Target, a COG4315 family predicted lipoprotein from Actinopolymorpha cephalotaxi: MVRTVEIKGHSRFLADYRGATLYTSTGPVNAKGPLCTGSCTSVWHPVLVHSAGLRDPGGLGVRIGTLDRPGGLHQLAVNGHRAYTFVDDTKPGQLTGDGFITGGLSGQTHTWRAVRVSPRAPARVVFTPK

Starting nanobody, numbered sequentially along its chain: QVQLVESGGGLVQAGGSLRLSCVVSGSVSIPLGYGWYRQAPGKQRELVAAIYLGDWTEYVDSVKGRFTISKDNAKKTVYLQMNSLKPEDTADYFCNLRYRDGGVREVWGQGTQVTVSS

Computed backbone of the complex, before any changes:
Amino acid sequence: MVRTVEIKGHSRFLADYRGATLYTSTGPVNAKGPLCTGSCTSVWHPVLVHSAGLRDPGGLGVRIGTLDRPGGLHQLAVNGHRAYTFVDDTKPGQLTGDGFITGGLSGQTHTWRAVRVSPRAPARVVFTPK
Amino acid sequence: QVQLVESGGGLVQAGGSLRLSCVVSGSVSIPLGYGWYRQAPGKQRELVAAIYLGDWTEYVDSVKGRFTISKDNAKKTVYLQMNSLKPEDTADYFCNLRYRDGGVREVWGQGTQVTVSS
Repeated sequence: MVRTVEIKGHSRFLADYRGATLYTSTGPVNAKGPLCTGSCTSVWHPVLVHSAGLRDPGGLGVRIGTLDRPGGLHQLAVNGHRAYTFVDDTKPGQLTGDGFITGGLSGQTHTWRAVRVSPRAPARVVFTPK
Repeated sequence: QVQLVESGGGLVQAGGSLRLSCVVSGSVSIPLGYGWYRQAPGKQRELVAAIYLGDWTEYVDSVKGRFTISKDNAKKTVYLQMNSLKPEDTADYFCNLRYRDGGVREVWGQGTQVTVSS
């Protein structure tokens, strides 16, 4: 289950069940986005789900899916990119990970962005297993 | 207002070591990450190593096990320890800082040359 949170008036963002903002990479590498492992996960916490497939009831304005992680785990994906929460977002609705840049300049950079959703998205969305 | 000054470059024989330093001056609100990049003649600038929040570090494959990035917050200094140097490591090395001050800002140093002779 995820939430949508209105921040700064009319902008709505995707969040986990606690209200922690979800982020994806917008970099040009493959459609999967960066796979954060090891020490990276102390900063970017993967959003895990119980099923490899999810039914999206719609209304968010973004495409919901899953991507596999090592160890048989399943990670929420938004528009084909892995979803994470950010360690320094200590209160619901914070966006402190937005604009974080990792990697090099030669086409390998990844820009981390809070996931914007439809301004008309429902406040709570439940994804069911296929 | 924020400036980065690199030092520690020079000429060294293959197999040798160098330690690069990057001193940060000015007021940095919320540092997001420091990086060392390099650019060899005729090549694009590439990330060598980065250190982010916490203990999260990142290295290009060609330097893993040989180079170590670290920081000393009290001295406002970021280091690149370069061991087992190869002629292929010859390049200008640049320090980079990304930080939050309203939006995300980026600052580059002027660079320090590393030349590794065979």

The structures and binding outcomes described here come from computational prediction, and none has been measured.

## Step 1: R100Y

Binder R100, in CDR3, hydrogen-bonds to the backbone of target loop residues T96 and D98. Predicted annotation for R100Y: strongly affinity-reducing. The variant cannot be placed on the target with confidence, and the starting design remains the baseline. Arginine offers backbone carbonyls several donors on a flexible arm, which a rigid phenol probably cannot match.

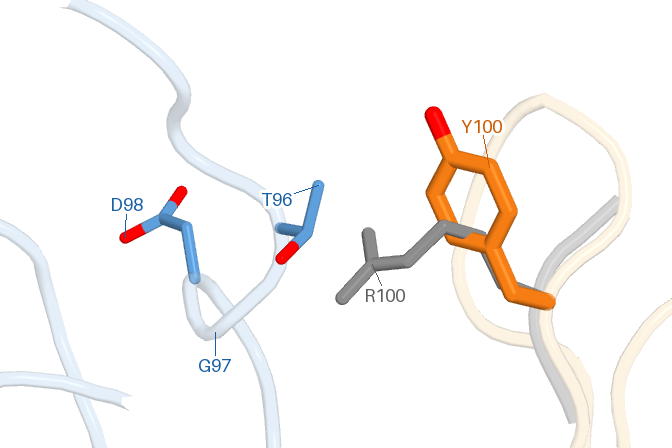
R100Y overlaid on the earlier pose near target T96, G97 and D98, with the old side chain gray, the new one orange and target residues blue. Each close-up shows one of several predicted models, with close polar atoms joined by dashes; only those that persist from model to model count as bonds in the text.

## Step 2: D55Y

Binder D55, in CDR2, only grazes target S39. D55Y is expected to leave binding about as it is. The tyrosine rests against target V43, but this contact brings no evident gain, perhaps because it lies at the rim of the interface. The baseline keeps D55.

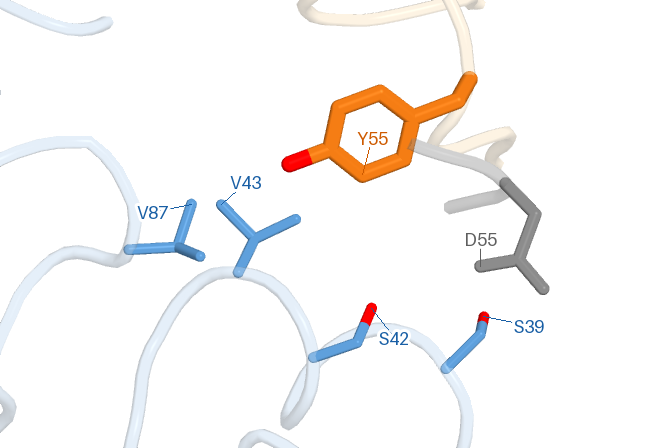
D55Y with target S39, S42, V43 and V87.

## Step 3: W56F

Binder W56, in CDR2, lies against target S39, C40 and V43 in a helix and W44, F100 and T102 in strands. The predicted binding outlook for W56F is strongly negative. No reliable complex emerges, and W56 stays. Phenylalanine is still aromatic, but its smaller ring probably cannot span the helix and strands as the indole does.

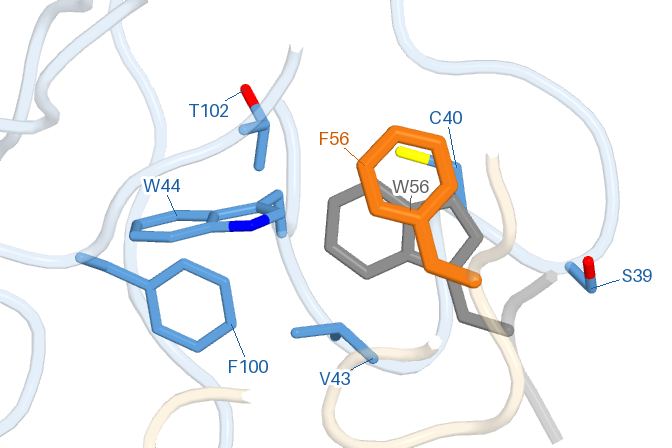
W56F with target S39, C40, V43, W44, F100 and T102.

## Step 4: E58N

Binder E58, in CDR2, hydrogen-bonds to the backbone of target G103. Predicted annotation for E58N: strongly affinity-reducing. The binding mode becomes uncertain, and the substitution is dropped. Asparagine is both shorter and uncharged, so lost reach or lost charge could be responsible.

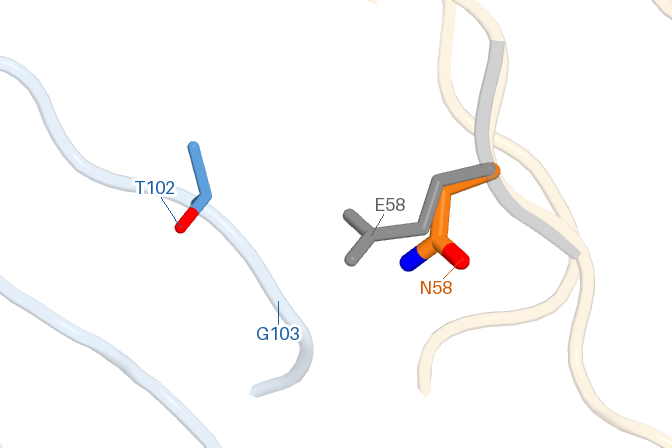
E58N overlaid on the earlier pose near target T102 and G103.

## Step 5: R100D

This step replaces binder R100, the partner of the target's T96 and D98 backbone, with aspartate. R100D is expected to weaken binding greatly. The model finds no dependable placement, so the baseline is unchanged. A short carboxylate cannot donate the same hydrogen bonds and may be repelled by target D98. As with tyrosine, the loss of arginine's long donor side chain is a likely cause.

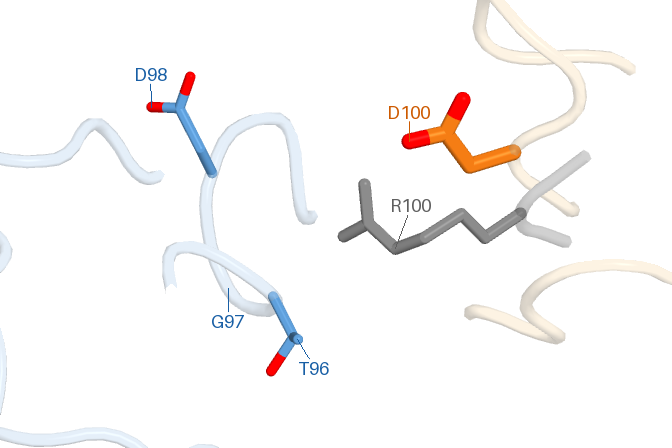
R100D with target T96, G97 and D98.

## Step 6: L32V

Binder L32, in CDR1, sits against the ring of target F100. The predicted binding outlook for L32V is negative. The variant has no well-defined position on the target, and L32 stays. Valine is also hydrophobic, but it is shorter and branches next to the backbone, so it may fall short of the ring.

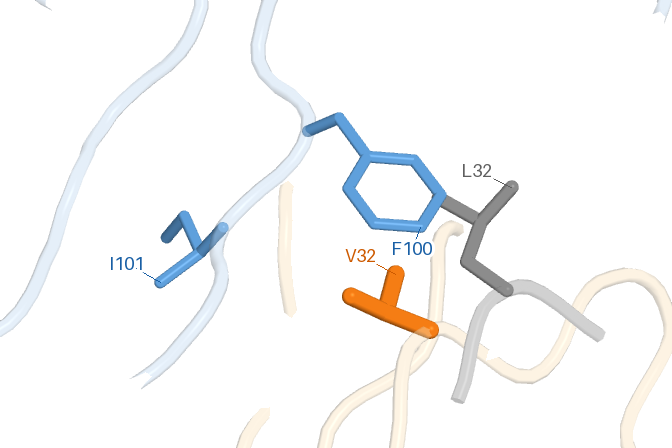
L32V with target F100 and I101.

## Step 7: E58D

E58D shortens the binder side chain that bonds to the target's G103 backbone while preserving its charge. Its predicted annotation is strongly affinity-reducing. No trustworthy complex results, and E58 is retained. Aspartate and asparagine are both a methylene shorter than glutamate and both fare badly, which suggests that reach matters and charge alone is insufficient.

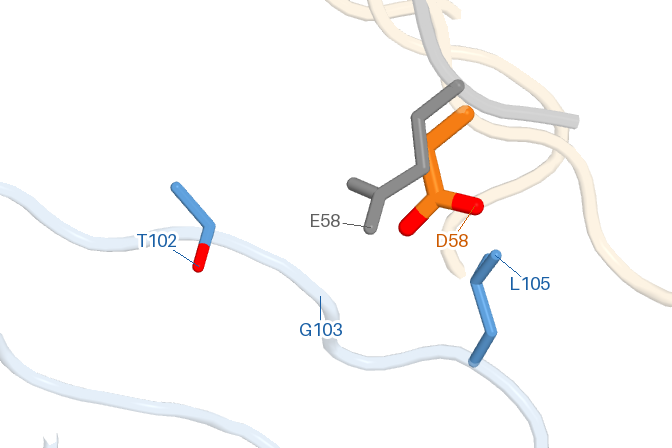
E58D with target T102, G103 and L105.

## Step 8: R98Q

Binder R98, in CDR3, leans on target I101. R98Q is expected to improve binding greatly, and it becomes the baseline. Glutamine keeps the contact with I101, extends it to target F100 and hydrogen-bonds to the I101 backbone. A compact, neutral amide plausibly suits this strand because it can satisfy a backbone group without bringing a charge against hydrophobic side chains.

The pose also shifts. Binder L47 leaves target G103 and G104 and forms a backbone-to-backbone hydrogen bond with target G107. Binder E58 settles against target G103, binder V60 meets target S106, and binder R100 loses its bond to target D98. Some of the gain may come from this rearrangement.

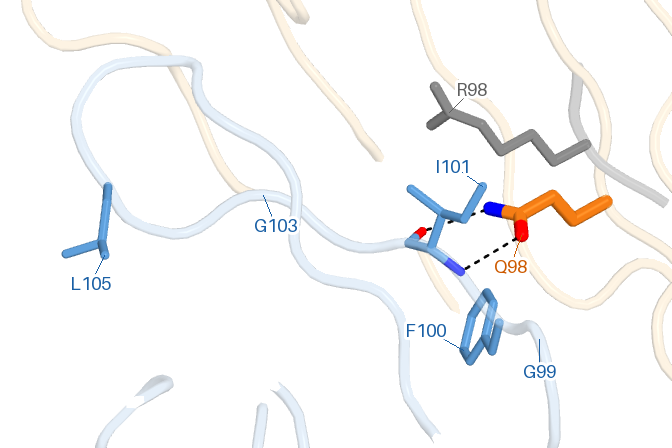
R98Q with target G99, F100, I101, G103 and L105.

## Step 9: Y52W

Binder Y52, in CDR2, rests on target F100 and T102 and hydrogen-bonds to the backbone of target G103. The predicted binding outlook for Y52W is strongly negative. The variant cannot be positioned reliably, and the baseline keeps Y52. Tryptophan lacks the hydroxyl and has a bulkier ring, so it probably cannot reproduce the same fit and hydrogen bond.

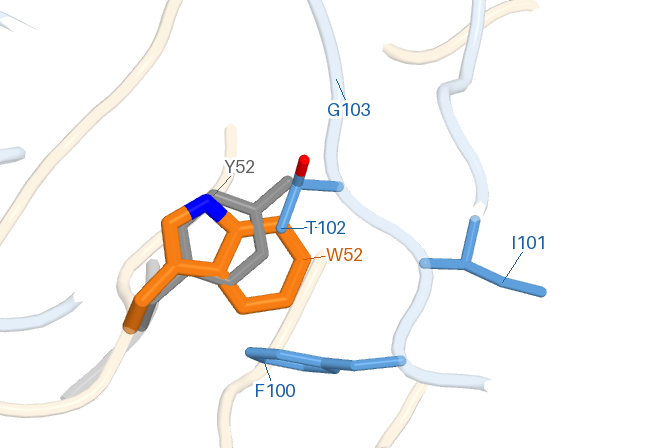
Y52W with target F100, I101, T102 and G103.

## Step 10: Y52D

Y52D puts a small acidic residue where the binder's tyrosine meets target F100, T102 and G103. Its predicted annotation is strongly affinity-reducing. The model settles on no convincing arrangement, and Y52 stays. Aspartate removes the ring and places a charge beside target F100. Taken with tryptophan, this suggests that the site needs both tyrosine's shape and its polar tip.

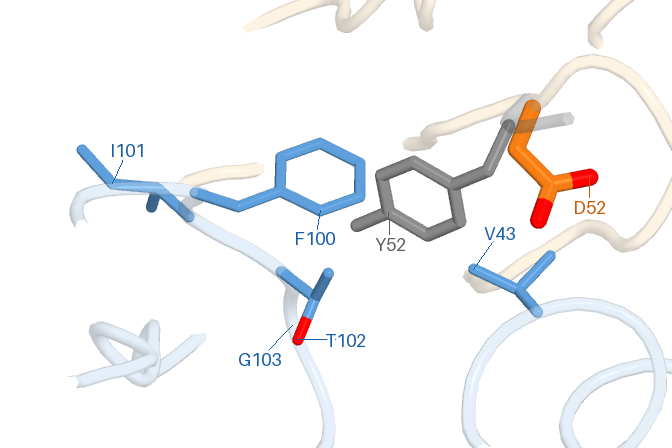
Y52D overlaid on the earlier pose near target V43, F100, I101, T102 and G103.

## Step 11: E106Q

Binder E106, in CDR3, makes only glancing contact with target I101. E106Q is expected to improve binding, and it joins R98Q in the baseline. The glutamine is just as marginal to I101. Elsewhere, binder framework residue D61 comes against target L105 and forms a backbone-to-backbone hydrogen bond with it. The local contacts do not explain the gain, though removing a charge may help the binder settle.

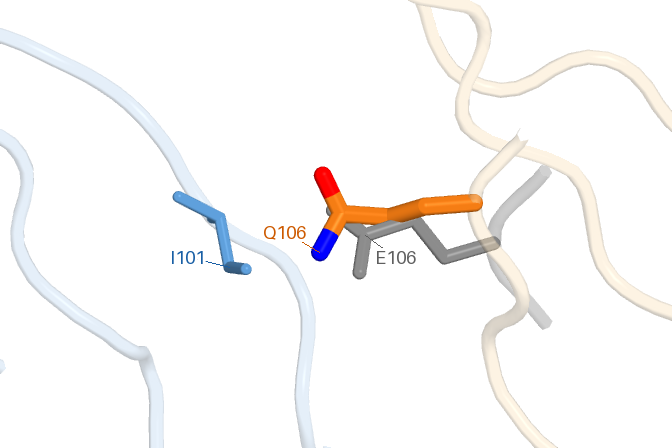
E106Q with target I101.

## Step 12: D55S

This step puts serine at binder D55, which just brushes target S39. The predicted binding outlook for D55S is neutral. Serine makes no lasting contact with the target, and the baseline keeps D55. With acidic, aromatic and small polar residues faring alike, this position appears to contribute little.

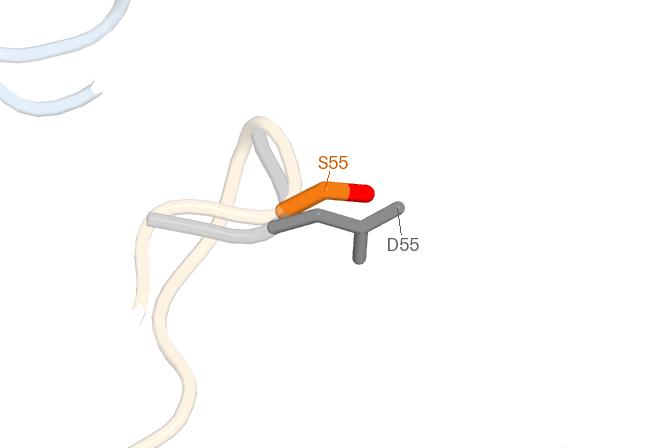
D55S, with no target residue close enough to be drawn.

## Step 13: R100P

In the current baseline, binder R100 lies against target T96 and hydrogen-bonds to its backbone. Predicted annotation for R100P: affinity-reducing. Proline only skims target D88, and the surrounding contacts reorganize. Binder L32 gains target F86, while binder V104 meets target G97 and forms a backbone-to-backbone hydrogen bond with target D98. Binder L53 loses target V43 and F100.

The new contacts apparently do not make up for the losses, and R100 stays. None of the replacements tried here has arginine's positive charge and flexible reach, which may be why all fare worse.

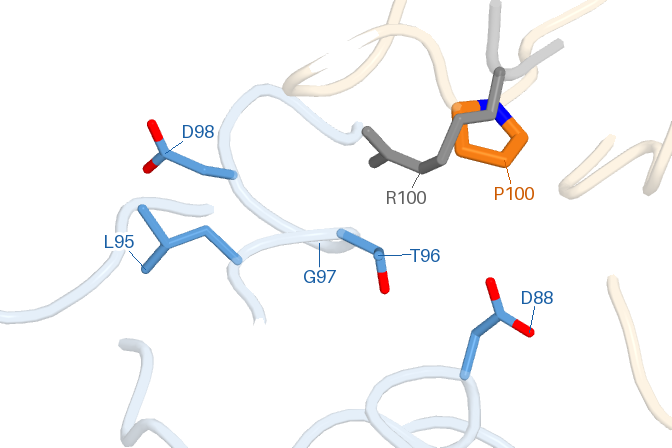
R100P with target D88, L95, T96, G97 and D98.

## Step 14: Q98L

Binder Q98 touches target F100 and I101 and hydrogen-bonds to the I101 backbone. Q98L is expected to weaken binding greatly. The complex is no longer predicted with confidence, and Q98 is retained. Leucine is similar in size and could suit the hydrophobic neighbours, but its side chain cannot hydrogen-bond. Glutamine's advantage over both leucine and arginine points to a well-placed amide, since removing the charge is not enough.

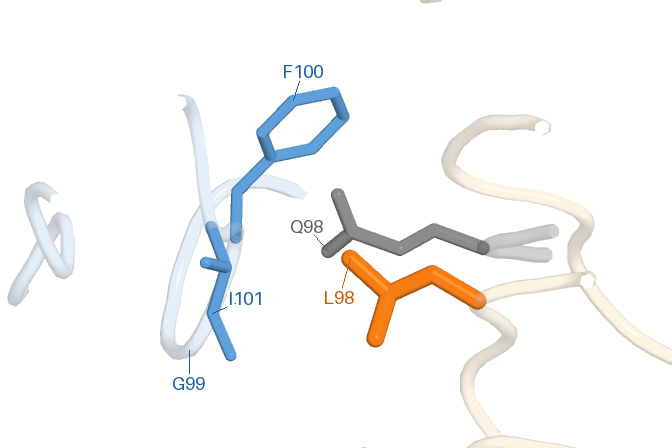
Q98L with target G99, F100 and I101.

## Step 15: G54R

Binder G54, in CDR2, has only a faint contact with target S42. The predicted binding outlook for G54R is positive, and the substitution enters the baseline alongside R98Q and E106Q. Arginine lies along target V43 and V87 and forms a salt bridge with target D88. It probably suits this spot because its aliphatic stem covers the valines while its charged tip reaches the carboxylate, neither of which glycine can do.

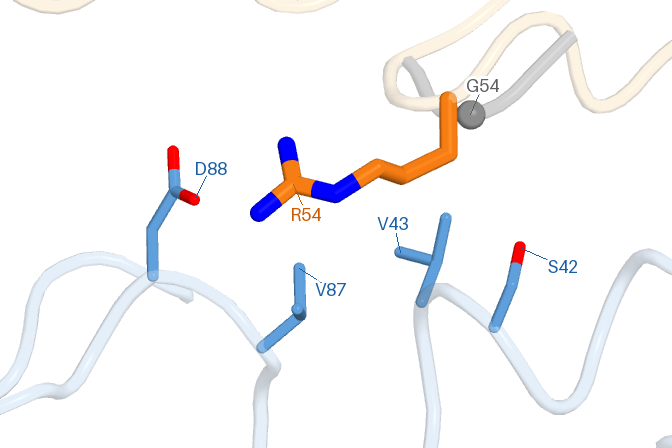
G54R with target S42, V43, V87 and D88.

## Step 16: V104L

Binder V104, in CDR3, sits against target G99 and F100. Predicted annotation for V104L: affinity-neutral. Leucine touches the same residues, so its extra length seems to find nothing useful. The baseline keeps V104.

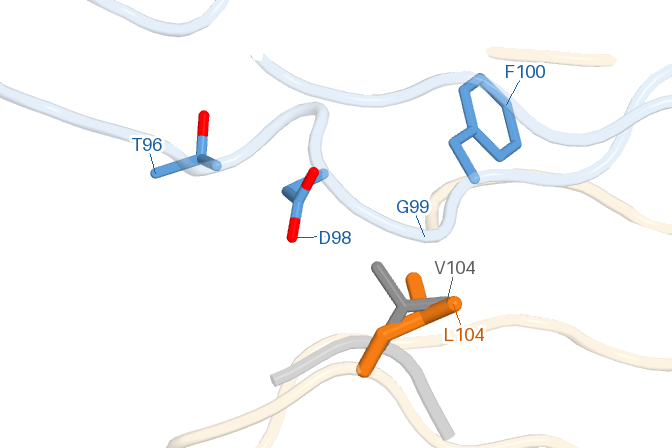
V104L with target T96, D98, G99 and F100.

## Step 17: V104I

V104I enlarges the binder side chain on target G99 and F100 while preserving its beta branching. It is expected to leave binding essentially unchanged. Isoleucine keeps those contacts and also reaches target G97, without evident benefit. Valine seems to supply enough hydrophobic surface already, and it stays.

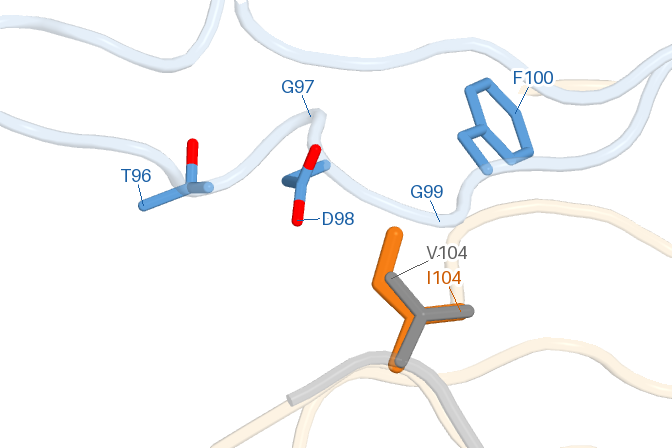
V104I with target T96, G97, D98, G99 and F100.

## The final design

The best design carries G54R, R98Q and E106Q. It is predicted to bind far better than the starting nanobody, and its interface is modelled with confidence.

Final sequence: QVQLVESGGGLVQAGGSLRLSCVVSGSVSIPLGYGWYRQAPGKQRELVAAIYLRDWTEYVDSVKGRFTISKDNAKKTVYLQMNSLKPEDTADYFCNLQYRDGGVRQVWGQGTQVTVSS

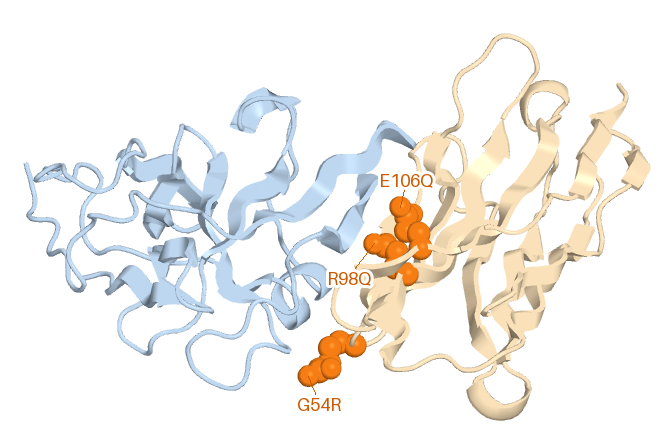
The final complex, with the target pale blue, the binder pale orange and the side chains at positions 54, 98 and 106 that differ from the start shown as orange spheres.

## What the target wants

The predictions favor a binder that covers the target strand from G99 to G103 with close-fitting side chains and bonds to its backbone. On the binder, that means leucine at 32 against target F100, tyrosine at 52 across F100 and T102 with a bond to G103, glutamate at 58 reaching G103, and glutamine at 98 bonding to I101. Tryptophan at binder 56 links this strand to the target helix around S39 to V43.

Near target D88, the predictions favor long, positive side chains. In the final model, binder R54 and R100 both form salt bridges with it, and R100 also holds the target's T96 backbone. Glutamine is preferred to glutamate at binder 106, for reasons that remain unclear. Binder L53 lies on target V43 and F86, and framework residues including L47, V60 and D61 engage target L105 to T109, but none of these binder positions is varied here.

The changes to avoid, on these predictions, are shortening binder 32, 56 or 58, exchanging Y52 for a bulkier ring or an acid, putting leucine or arginine at 98, and giving up R100. Binder 55 tolerates varied chemistry and binder 104 accepts each branched aliphatic residue, but the added contacts at either bring no expected gain in binding.